# Antibody replacements against a bacterial PqqD family protein

Target, a bacterial PqqD family protein: MTPTLNHRPVRATTVTTSMVGEEAVLLQPDHGQIKVLNDVGARVWQLADGTRTVRSIVAEICLEYEVEQERAEADTLAFIADLEAKSLLMLEPSAHPGEAASGDP

Starting antibody Fv, numbered sequentially along each chain: VH: QVQLVQSGAEVKKPGASVKVSCKASGYNVGSSHVNWVRQAPGQGLEWMGLIFSNFDIINYAQKLQGRVTMTTDTSTSTAYMELRSLRSDDTAVYYCARDSPRRDKAYWGQGTLVTVSS VL: DIQMTQSPSSLSASVGDRVTITCKASQNIDNFLGWYQQKPGKAPKRLIYSASKLLSGVPSRFSGSGSGTEFTLTISNLQPEDFATYYCQQTRTRLWTFGQGTKLEIK

Structure prediction before any mutation:
């Protein structure tokens, strides 16, 4: 599935996350899959709890890190697409088009 | 070469308003956040609020809610902070900043002194 | 709101000394903590981000530590240019909060 700014990514419940410094190690025991996330990826992963659109996640990343908006959008969408393809997270659609509006927690 | 250049010093009477500008070079002001911080003479730093206009994010410090308005003009790459109903304790140096807390980059304007006196 | 409390509010030290400034947060802020140096008439200059990481050009005699609610800035081998006011800042939330400042004066 191709992620959009209006999707709500949610971590798969089968994934175990261990933090090593600011990086994350993701494990799916049933698949033996290991993935290492750098500090920004680990932060996107933490924010992907089903309560935020991709757009909202990008806004938090831009507020916390020095990243230009267009690059942050492209990199986050590509990163989420990779995780979804590996069954590490799922994409839920926004319930309403307006729910992705800025300023929501 | 990111740079933030602020408007010049201002002297105002109580009850007036002031609008401080912050011109962003090296990027478009709407594509990143702008924080506003002030410092009264001899006092510490006080965060006033932030704007990230491309995401329609505006957050103000609670004590300033209702008196402050932050905007951007993306055609001129300029951020604005307007403070209304000025009081003598609003006398301060006002800074704009693009300061990303998890990275090795911090950009601050040179500061704008606003003096409020009768 | 998250409150940040610095101690001490001021201290005196000599060139060559080692000094420690602490900052306590009213709730867990993970490592979302910065340290700033400010000299009179100048904008604040950030020294440390993510509690312990130095910005480029900051001398290695500066170090930061801590996580959660308690944080420390240590300055070893004090130099004349280090006498300034220091602020901690939490950035765990969008509503930034600064400590009240610590003035470091020459003895």
């Amino acid at each position: 599935m191709t992620p959009t700014l209006n999707h709500r990514p949610v971590r798969a419940t089968t994934v175990t996350t261990s933090m090593v410094g600011e990086e994350a190690v993701l494990l799916q025991p049933d698949h033996g899959q290991i993935k290492v996330l750098n500090d920004v990826g680990a932060r996107v992963w933490q924010l992907a709890d089903g309560t935020r659109t991709v757009r909202s996640i990008v806004a938090e990343i831009c507020l916390e890190y020095e990243v230009e908006q267009e690059r942050a959008e492209a990199d986050t969408l590509a990163f989420i697409a990779d995780l979804e393809a590996k069954s590490l997270l799922m994409l839920e659609p926004s319930a309403h088009p307006g729910e992705a509006a800025s300023g929501d927690p | 070469q990111v740079q933030l250049v602020q408007s010049g010093a201002e002297v105002k009477k109580p009850g007036a308003s002031v609008k401080v500008s912050c011109k962003a070079s090296g990027y478009n002001v709407g594509s990143s956040h702008v924080n506003w911080v002030r410092q009264a003479p001899g006092q510490g730093l006080e965060w006033m609020g932030l704007i990230f206009s491309n995401f329609d994010i505006i957050n103000y410090a609670q004590k300033l809610q209702g008196r402050v308005t932050m905007t951007t003009d993306t055609s001129t790459s300029t951020a604005y902070m307007e403070l209304r109903s000025l009081r003598s304790d609003d006398t301060a140096v006002y800074y704009c900043a693009r300061d990303s807390p998890r990275r090795d980059k911090a950009y601050w304007g040179q500061g704008t002194l606003v003096t409020v006196s009768s | 709101d998250i409150q940040m409390t610095q101690s001490p509010s001021s201290l005196s030290a000599s060139v060559g000394d080692r000094v420690t400034i602490t900052c306590k947060a009213s709730q867990n802020i993970d490592n979302f903590l910065g340290w700033y140096q400010q000299k009179p008439g100048k904008a604040p200059k950030r020294l440390i981000y993510s509690a312990s990481k130095l910005l480029s050009g900051v001398p290695s005699r500066f170090s930061g530590s801590g996580s959660g609610t308690e944080f420390t800035l240590t300055i070893s081998n004090l130099q004349p240019e280090d006498f300034a006011t220091y602020y901690c800042q939490q950035t765990r939330t969008r509503l930034w909060t600064f400590g009240q400042g610590t003035k470091l004066e020459i003895k």

All structures and binding effects here are a prediction model's plausible guesses, not measurements.

## Heavy-chain Phe55 to Gln, Arg102 to Lys

Heavy-chain Phe55 rests against target Arg55, Val58, Ala59 and Gln69. Heavy-chain Arg102 salt-bridges target Glu22 and contacts Glu64 and Tyr65. Is this variant predicted to bind less well than the parent sequence, the best design so far?

Result: Yes, less well. No reliable pose emerges, but glutamine may cover the target's helix less effectively than an aromatic ring.

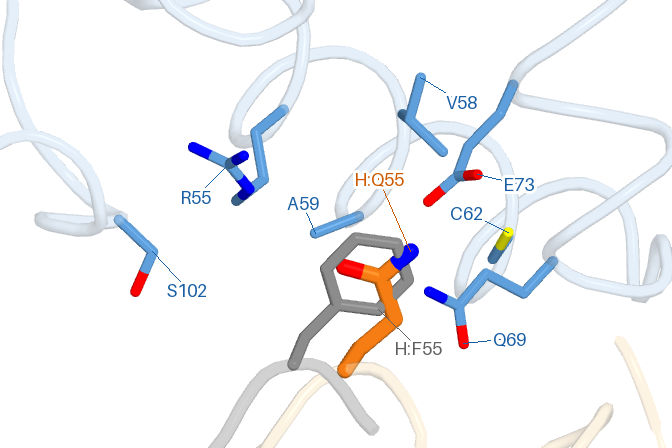
Heavy-chain Phe55 to Gln near target Val58 and Ala59, with the old side chain gray, the new orange and target residues blue. Here and below, any dashes link polar atoms that lie close in one sampled model; the description keeps to bonds found in a majority of the models.

## Heavy-chain Phe55 to Trp; light-chain Asn31 to Gly

Heavy-chain Phe55 covers that helix, and light-chain Asn31 hydrogen-bonds to target Glu22. Is the predicted effect on affinity enhancing, neutral or detrimental?

Result: Detrimental. The placement is uncertain. Tryptophan may be too bulky, and glycine cannot make a side-chain hydrogen bond.

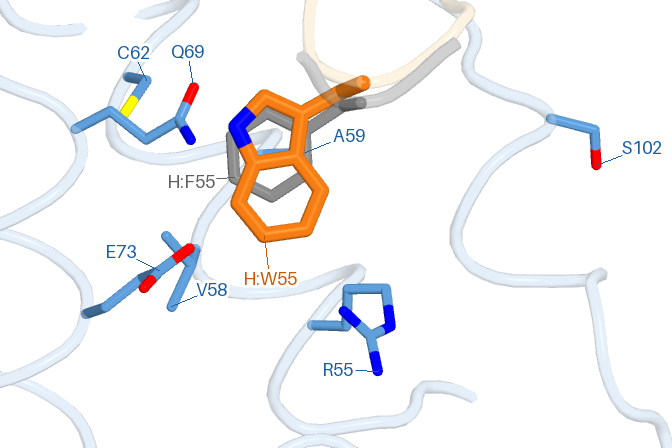
Heavy-chain Phe55 to Trp near target Arg55, Val58 and Ala59.

## Heavy-chain Phe52 to Leu, Ile57 to Val, Ser100 to Phe

Heavy-chain Phe52 touches target Cys62 and Leu63, Ile57 grazes target Ala59 and Leu63, and Ser100 hydrogen-bonds to the backbone of target Tyr65 and Glu66. Would this variant be expected to bind any differently?

Result: Yes, far more strongly, and it becomes the parent sequence. Heavy-chain Leu52 meets target Ala59 and Leu63, while Phe100 lies across target Glu64, Tyr65 and Glu66. Light-chain Ser50 gains a hydrogen bond to target Glu22. Surface buried by the new ring may outweigh serine's lost bonds, though the replacements share the credit.

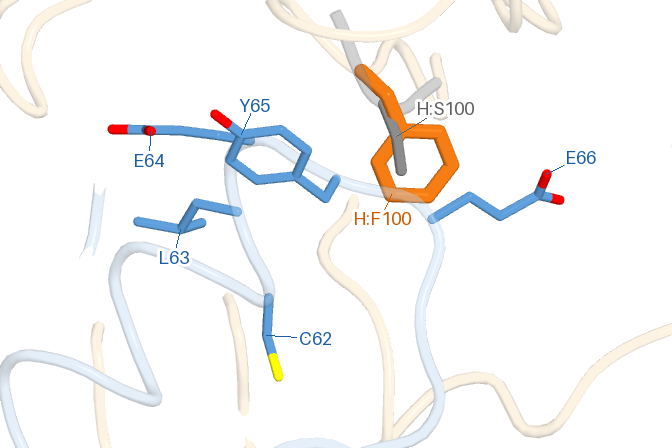
Heavy-chain Ser100 to Phe near target Glu64, Tyr65 and Glu66.

## Heavy-chain Leu50 to Ala, Pro101 to Leu

Heavy-chain Leu50 touches target Leu63, and Pro101 touches target Glu64. Is modelled binding tightened or loosened?

Result: Greatly loosened, by the look of it. No dependable pose emerges. Alanine offers less hydrophobic surface, and removing proline may relax the loop.

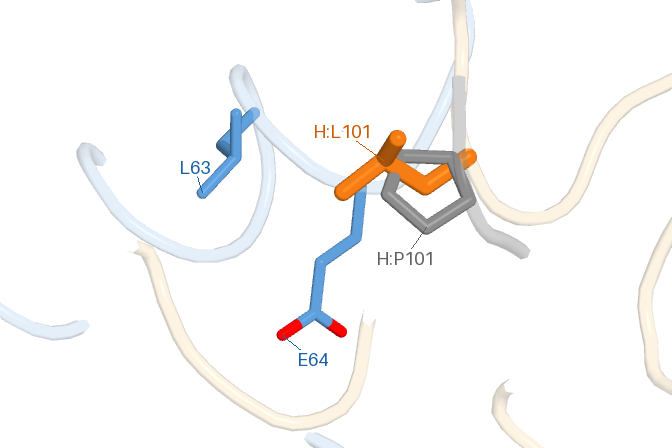
Heavy-chain Pro101 to Leu near target Leu63 and Glu64.

## Heavy-chain His33 to Arg; light-chain Arg94 to Tyr

Both original residues contact target Leu63, and light-chain Arg94 salt-bridges target Glu60. How does predicted binding compare with the parent sequence's?

Result: It is far worse. Heavy-chain Arg33 hydrogen-bonds to target Leu63's backbone, but the Glu60 bridge disappears. Heavy-chain Arg102 trades target Glu22 for Glu64 and approaches target Arg43, which may repel it.

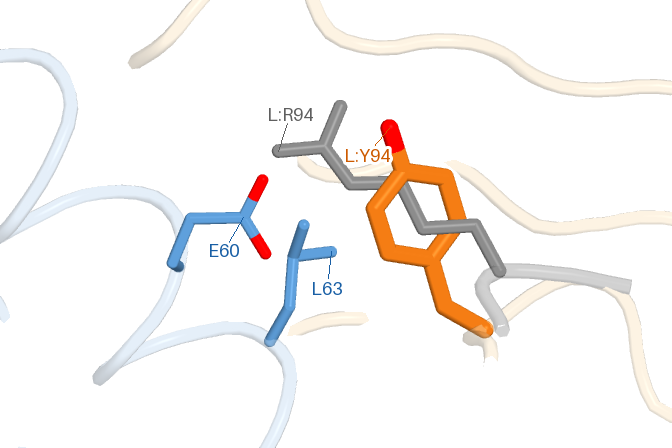
Light-chain Arg94 to Tyr near target Glu60 and Leu63, with the old binder overlaid on the new pose.

## Heavy-chain Leu52 to Met, Pro101 to Leu, Arg103 to Tyr

Heavy-chain Leu52 contacts target Ala59 and Leu63, Pro101 meets target Glu64, and Arg103 salt-bridges target Asp39. Is this variant predicted to bind less well?

Result: Yes, far less well. Heavy-chain Met52 adds target Cys62, but Leu101 only brushes the surface, and Tyr103 meets target Glu66 without bridging Asp39. Lost charge pairing and looser packing probably contribute.

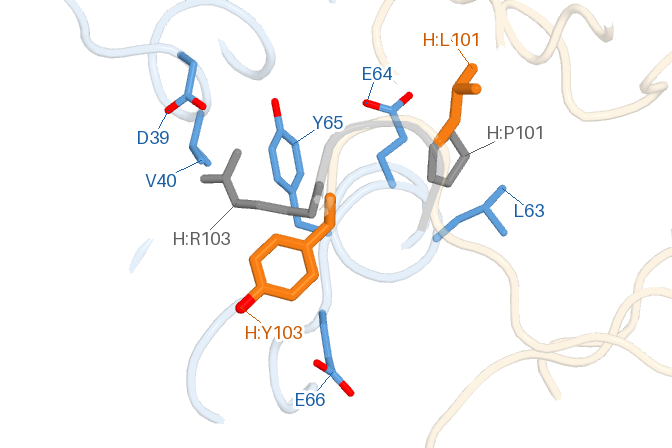
Heavy-chain Arg103 to Tyr and Pro101 to Leu near target Asp39, Glu64 and Glu66.

## Heavy-chain Leu52 to Lys, Asn54 to Tyr, Arg98 to Tyr

Heavy-chain Leu52 covers target Ala59 and Leu63, Asn54 hydrogen-bonds to target Gln69, and Arg98 salt-bridges target Glu66. Is the computed effect enhancing, neutral or detrimental?

Result: Strongly detrimental. The pose is unresolved, but putting charge on a hydrophobic patch while removing polar partners is plausibly costly.

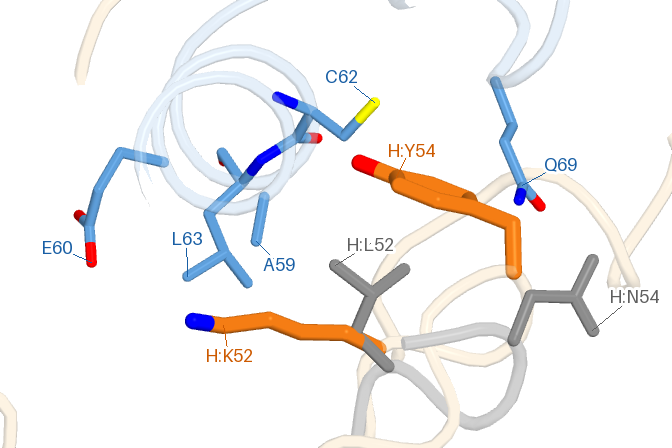
Heavy-chain Leu52 to Lys and Asn54 to Tyr near target Leu63 and Gln69, overlaid on the parent pose.

## Heavy-chain Asp99 to Asn; light-chain Phe32 to Ser, Ser50 to Asp

Heavy-chain Asp99 grazes target Leu63. Light-chain Phe32 touches target Arg43, and Ser50 hydrogen-bonds to target Glu22. Would predicted binding be any different?

Result: No, essentially no different, and the parent sequence stays. Light-chain Ser32 makes no lasting contact, Asp50 faces like-charged target Glu22, and heavy-chain Arg102 switches its bridge to target Glu64. That switch may compensate, but the contacts explain this tolerance poorly.

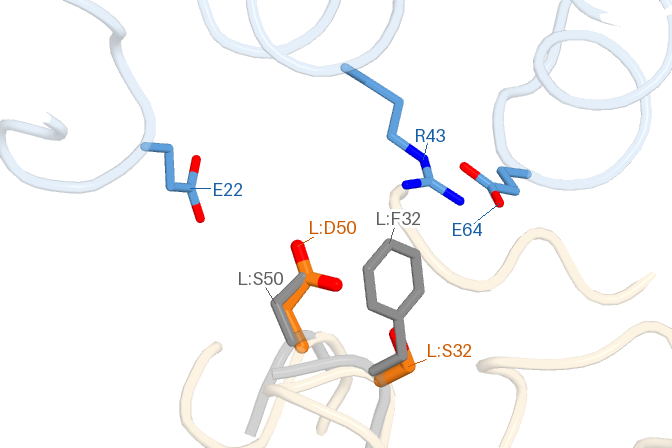
Light-chain Ser50 to Asp and Phe32 to Ser near target Glu22 and Arg43.

## Heavy-chain Ser31 to Arg; light-chain Arg94 to His

Heavy-chain Ser31 skims target Val67 and Gln69, while light-chain Arg94 bridges target Glu60. Is modelled binding tightened or loosened?

Result: Seemingly neither, so the parent sequence stays. Heavy-chain Arg31 salt-bridges target Glu70, while light-chain His94 has no stable contact. The gain may offset the loss.

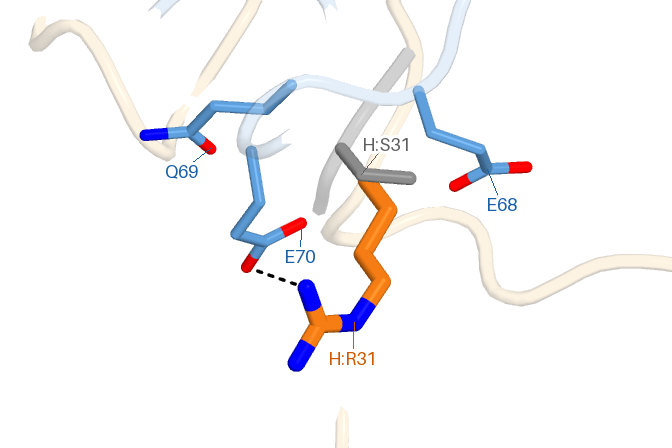
Heavy-chain Ser31 to Arg near target Gln69 and Glu70.

## Heavy-chain Leu52 to Ile, Phe100 to Leu

Heavy-chain Leu52 touches target Ala59 and Leu63, and Phe100 spans target Glu64 through Glu66. How does predicted binding compare with the parent sequence's?

Result: It is far worse, with no trustworthy pose. Both replacements remain hydrophobic, suggesting that shape matters at one or both positions.

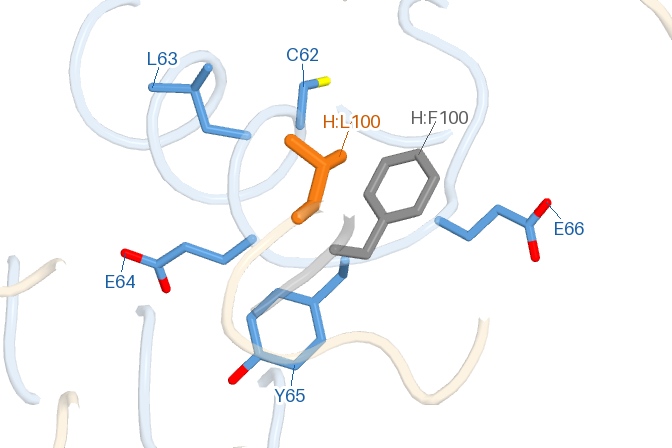
Heavy-chain Phe100 to Leu near target Glu64 through Glu66, overlaid on the parent pose.

## Heavy-chain Leu52 to Tyr, Arg102 to Tyr

Heavy-chain Leu52 meets target Ala59 and Leu63, while Arg102 bridges target Glu22 and shares a backbone hydrogen bond with target Glu64. Is this variant predicted to bind less well?

Result: Yes, far less well. Heavy-chain Tyr102 keeps the backbone bond but loses the bridge. Heavy-chain Tyr52 contacts target Cys62 and Leu63 and may crowd its neighbours, since heavy-chain Leu50, Asn54 and Phe55 all lose contacts.

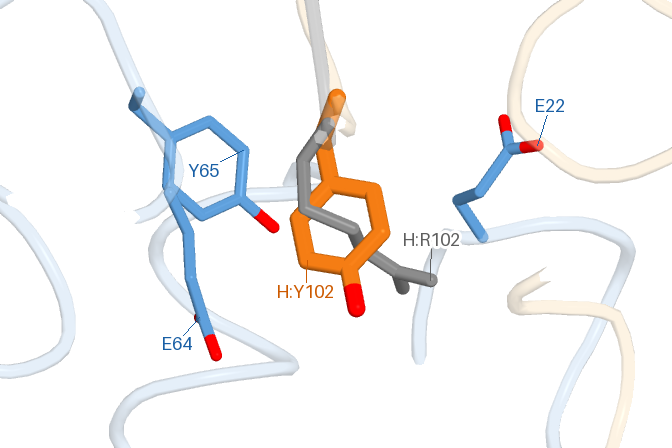
Heavy-chain Arg102 to Tyr near target Glu22, Glu64 and Tyr65.

## Heavy-chain Val57 to Ile, Phe100 to Ser

Heavy-chain Val57 grazes target Ala59, and Phe100 covers target Glu64 through Glu66. Is the computed effect enhancing, neutral or detrimental?

Result: Strongly detrimental, although serine regains its hydrogen bonds to the target backbone. Heavy-chain Leu52 alone therefore cannot sustain the earlier gain. Because heavy-chain position 57 makes little contact either way, the missing ring is the likelier cause.

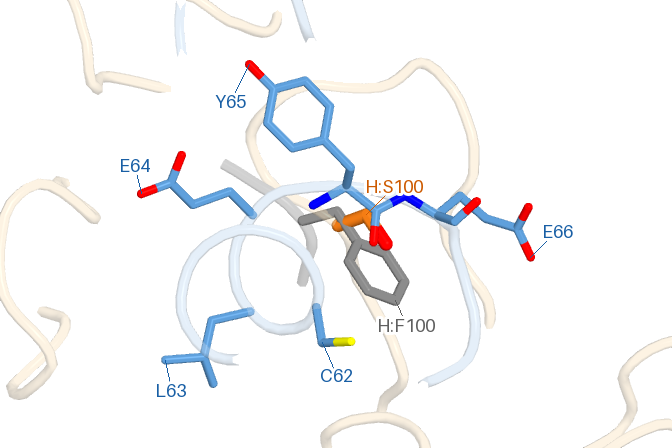
Heavy-chain Phe100 to Ser near target Tyr65 and Glu66.

## Heavy-chain Asp99 to Glu; light-chain Phe32 to Trp

Heavy-chain Asp99 brushes target Leu63, and light-chain Phe32 rests against target Arg43. Would this variant be expected to bind any differently?

Result: Yes, more strongly, and it becomes the parent sequence. Light-chain Trp32 reaches target Arg43 and Glu64, while heavy-chain Glu99 stays peripheral. The broader ring may explain the gain, though it is not tested alone.

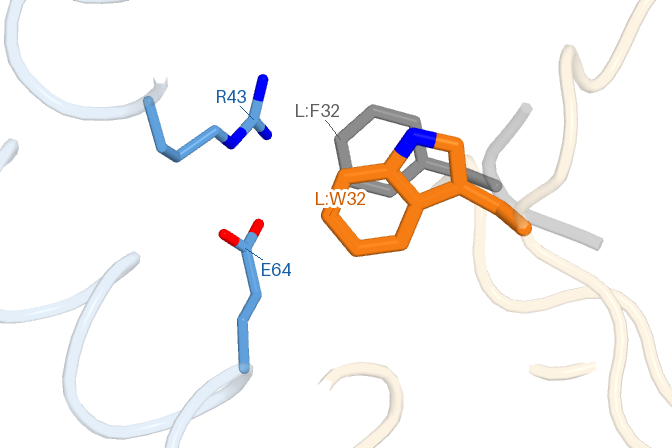
Light-chain Phe32 to Trp near target Arg43 and Glu64.

## Heavy-chain Leu52 to Tyr, Pro101 to Ser, Arg103 to Met

Heavy-chain Leu52 contacts target Ala59 and Leu63, Pro101 touches target Glu64, and Arg103 bridges target Asp39. Is modelled binding tightened or loosened?

Result: Greatly loosened, by the look of it. Without a credible pose, crowding, loop flexibility and lost charge all remain possible causes.

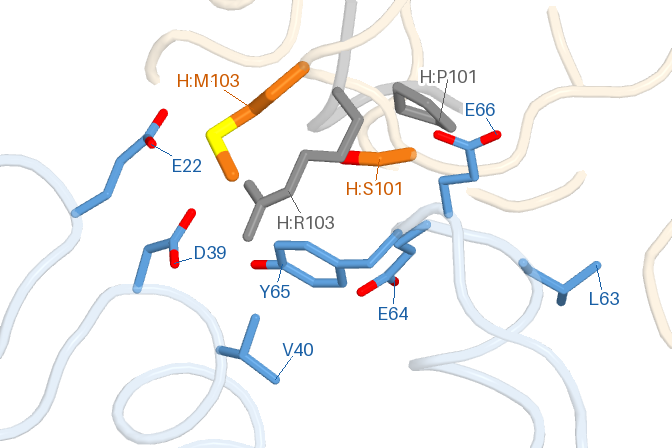
Heavy-chain Arg103 to Met and Pro101 to Ser near target Asp39 and Glu64, overlaid on the parent pose.

## Heavy-chain Phe100 to Ile; light-chain Trp32 to Phe, Thr93 to Asn

Heavy-chain Phe100 spans target Glu64 through Glu66. Light-chain Trp32 meets target Arg43 and Glu64, while light-chain Thr93 has no persistent contact. How does predicted binding compare with the parent sequence's?

Result: It is worse. Heavy-chain Ile100 misses target Glu64, and heavy-chain Arg98 loses its bridge to target Glu66. Light-chain Phe32 keeps tryptophan's partners, so the lost heavy-chain ring seems the likelier cause.

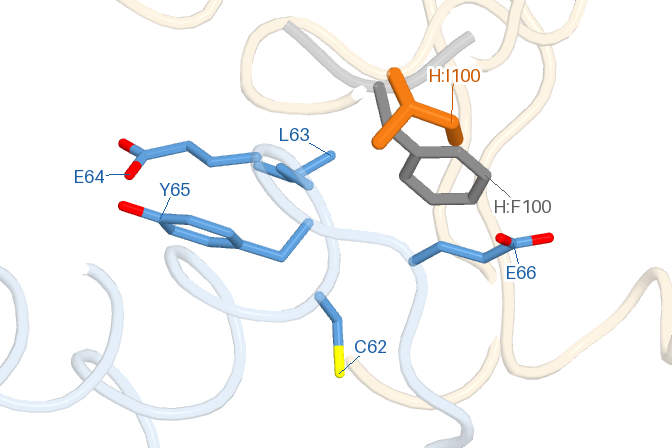
Heavy-chain Phe100 to Ile near target Glu64 through Glu66.

## Light-chain Leu95 to Pro, Trp96 to Tyr

Light-chain Leu95 makes no lasting contact, and Trp96 only grazes target Leu63. Is this variant predicted to bind less well?

Result: No, it is predicted to bind better and becomes the parent sequence. Neither new residue consistently touches the target, and light-chain Arg94 leaves target Leu63. The contacts do not explain the gain, though loop shape might.

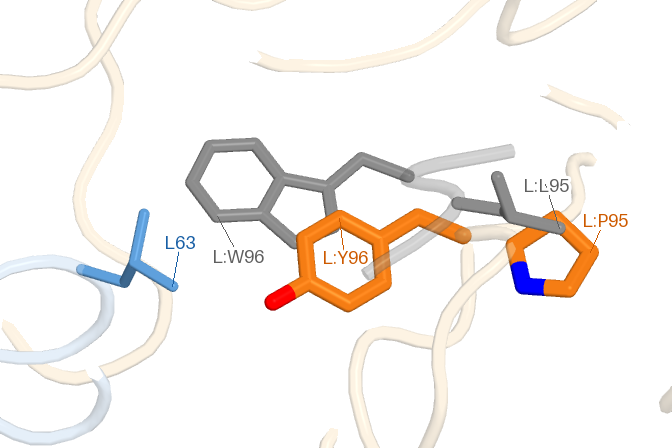
Light-chain Leu95 to Pro and Trp96 to Tyr near target Leu63.

## Heavy-chain Leu52 to Thr, Phe100 to Ser

Heavy-chain Leu52 covers target Ala59 and Leu63, and Phe100 covers target Glu64 through Glu66. Is the predicted effect enhancing, neutral or detrimental?

Result: Strongly detrimental, with no settled pose. These smaller, polar side chains presumably bury too little surface.

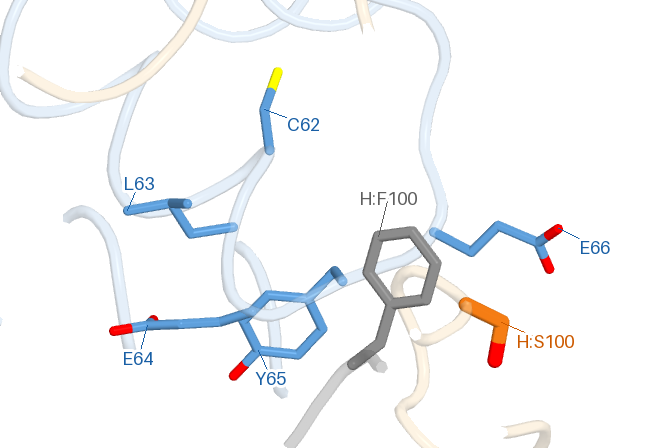
Heavy-chain Phe100 to Ser near target Glu64 through Glu66, overlaid on the parent pose.

## What this target wants from a binder

The best design overall: VH: QVQLVQSGAEVKKPGASVKVSCKASGYNVGSSHVNWVRQAPGQGLEWMGLILSNFDVINYAQKLQGRVTMTTDTSTSTAYMELRSLRSDDTAVYYCAREFPRRDKAYWGQGTLVTVSS VL: DIQMTQSPSSLSASVGDRVTITCKASQNIDNWLGWYQQKPGKAPKRLIYSASKLLSGVPSRFSGSGSGTEFTLTISNLQPEDFATYYCQQTRTRPYTFGQGTKLEIK

It carries heavy-chain Phe52 to Leu, Ile57 to Val, Asp99 to Glu and Ser100 to Phe, plus light-chain Phe32 to Trp, Leu95 to Pro and Trp96 to Tyr. It is predicted to bind far better than the starting antibody, through a confidently modelled interface.

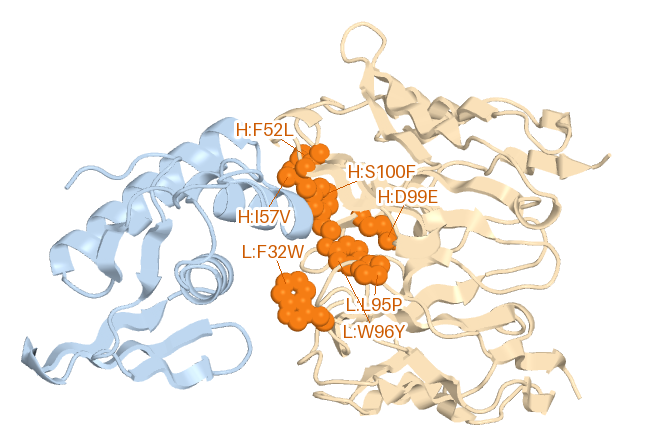
The final complex, with the target pale blue, the binder pale orange and changed side chains as orange spheres.

The predictions favor well-fitted hydrophobic cover of the target helix around Ala59 and Leu63, supplied by heavy-chain Leu50, Leu52 and Phe55. Along target Glu64 through Glu66, they favor aromatic heavy-chain Phe100 beside rigid Pro101. They also favor a broad light-chain ring at position 32 against target Arg43 and, for unclear reasons, light-chain Pro95 with Tyr96.

Around this core, they favor positive partners for the target's acids: heavy-chain Arg102 for target Glu22 and heavy-chain Arg103 for target Asp39. Light-chain Arg94's bridge to target Glu60 appears more negotiable.

In the heavy chain, the predictions argue against losing the ring at 100, replacing Phe55 or Pro101, neutralizing Arg102 or Arg103, and exchanging Leu52 even for similar residues. Because replacements always come in groups, each single-position preference remains an inference.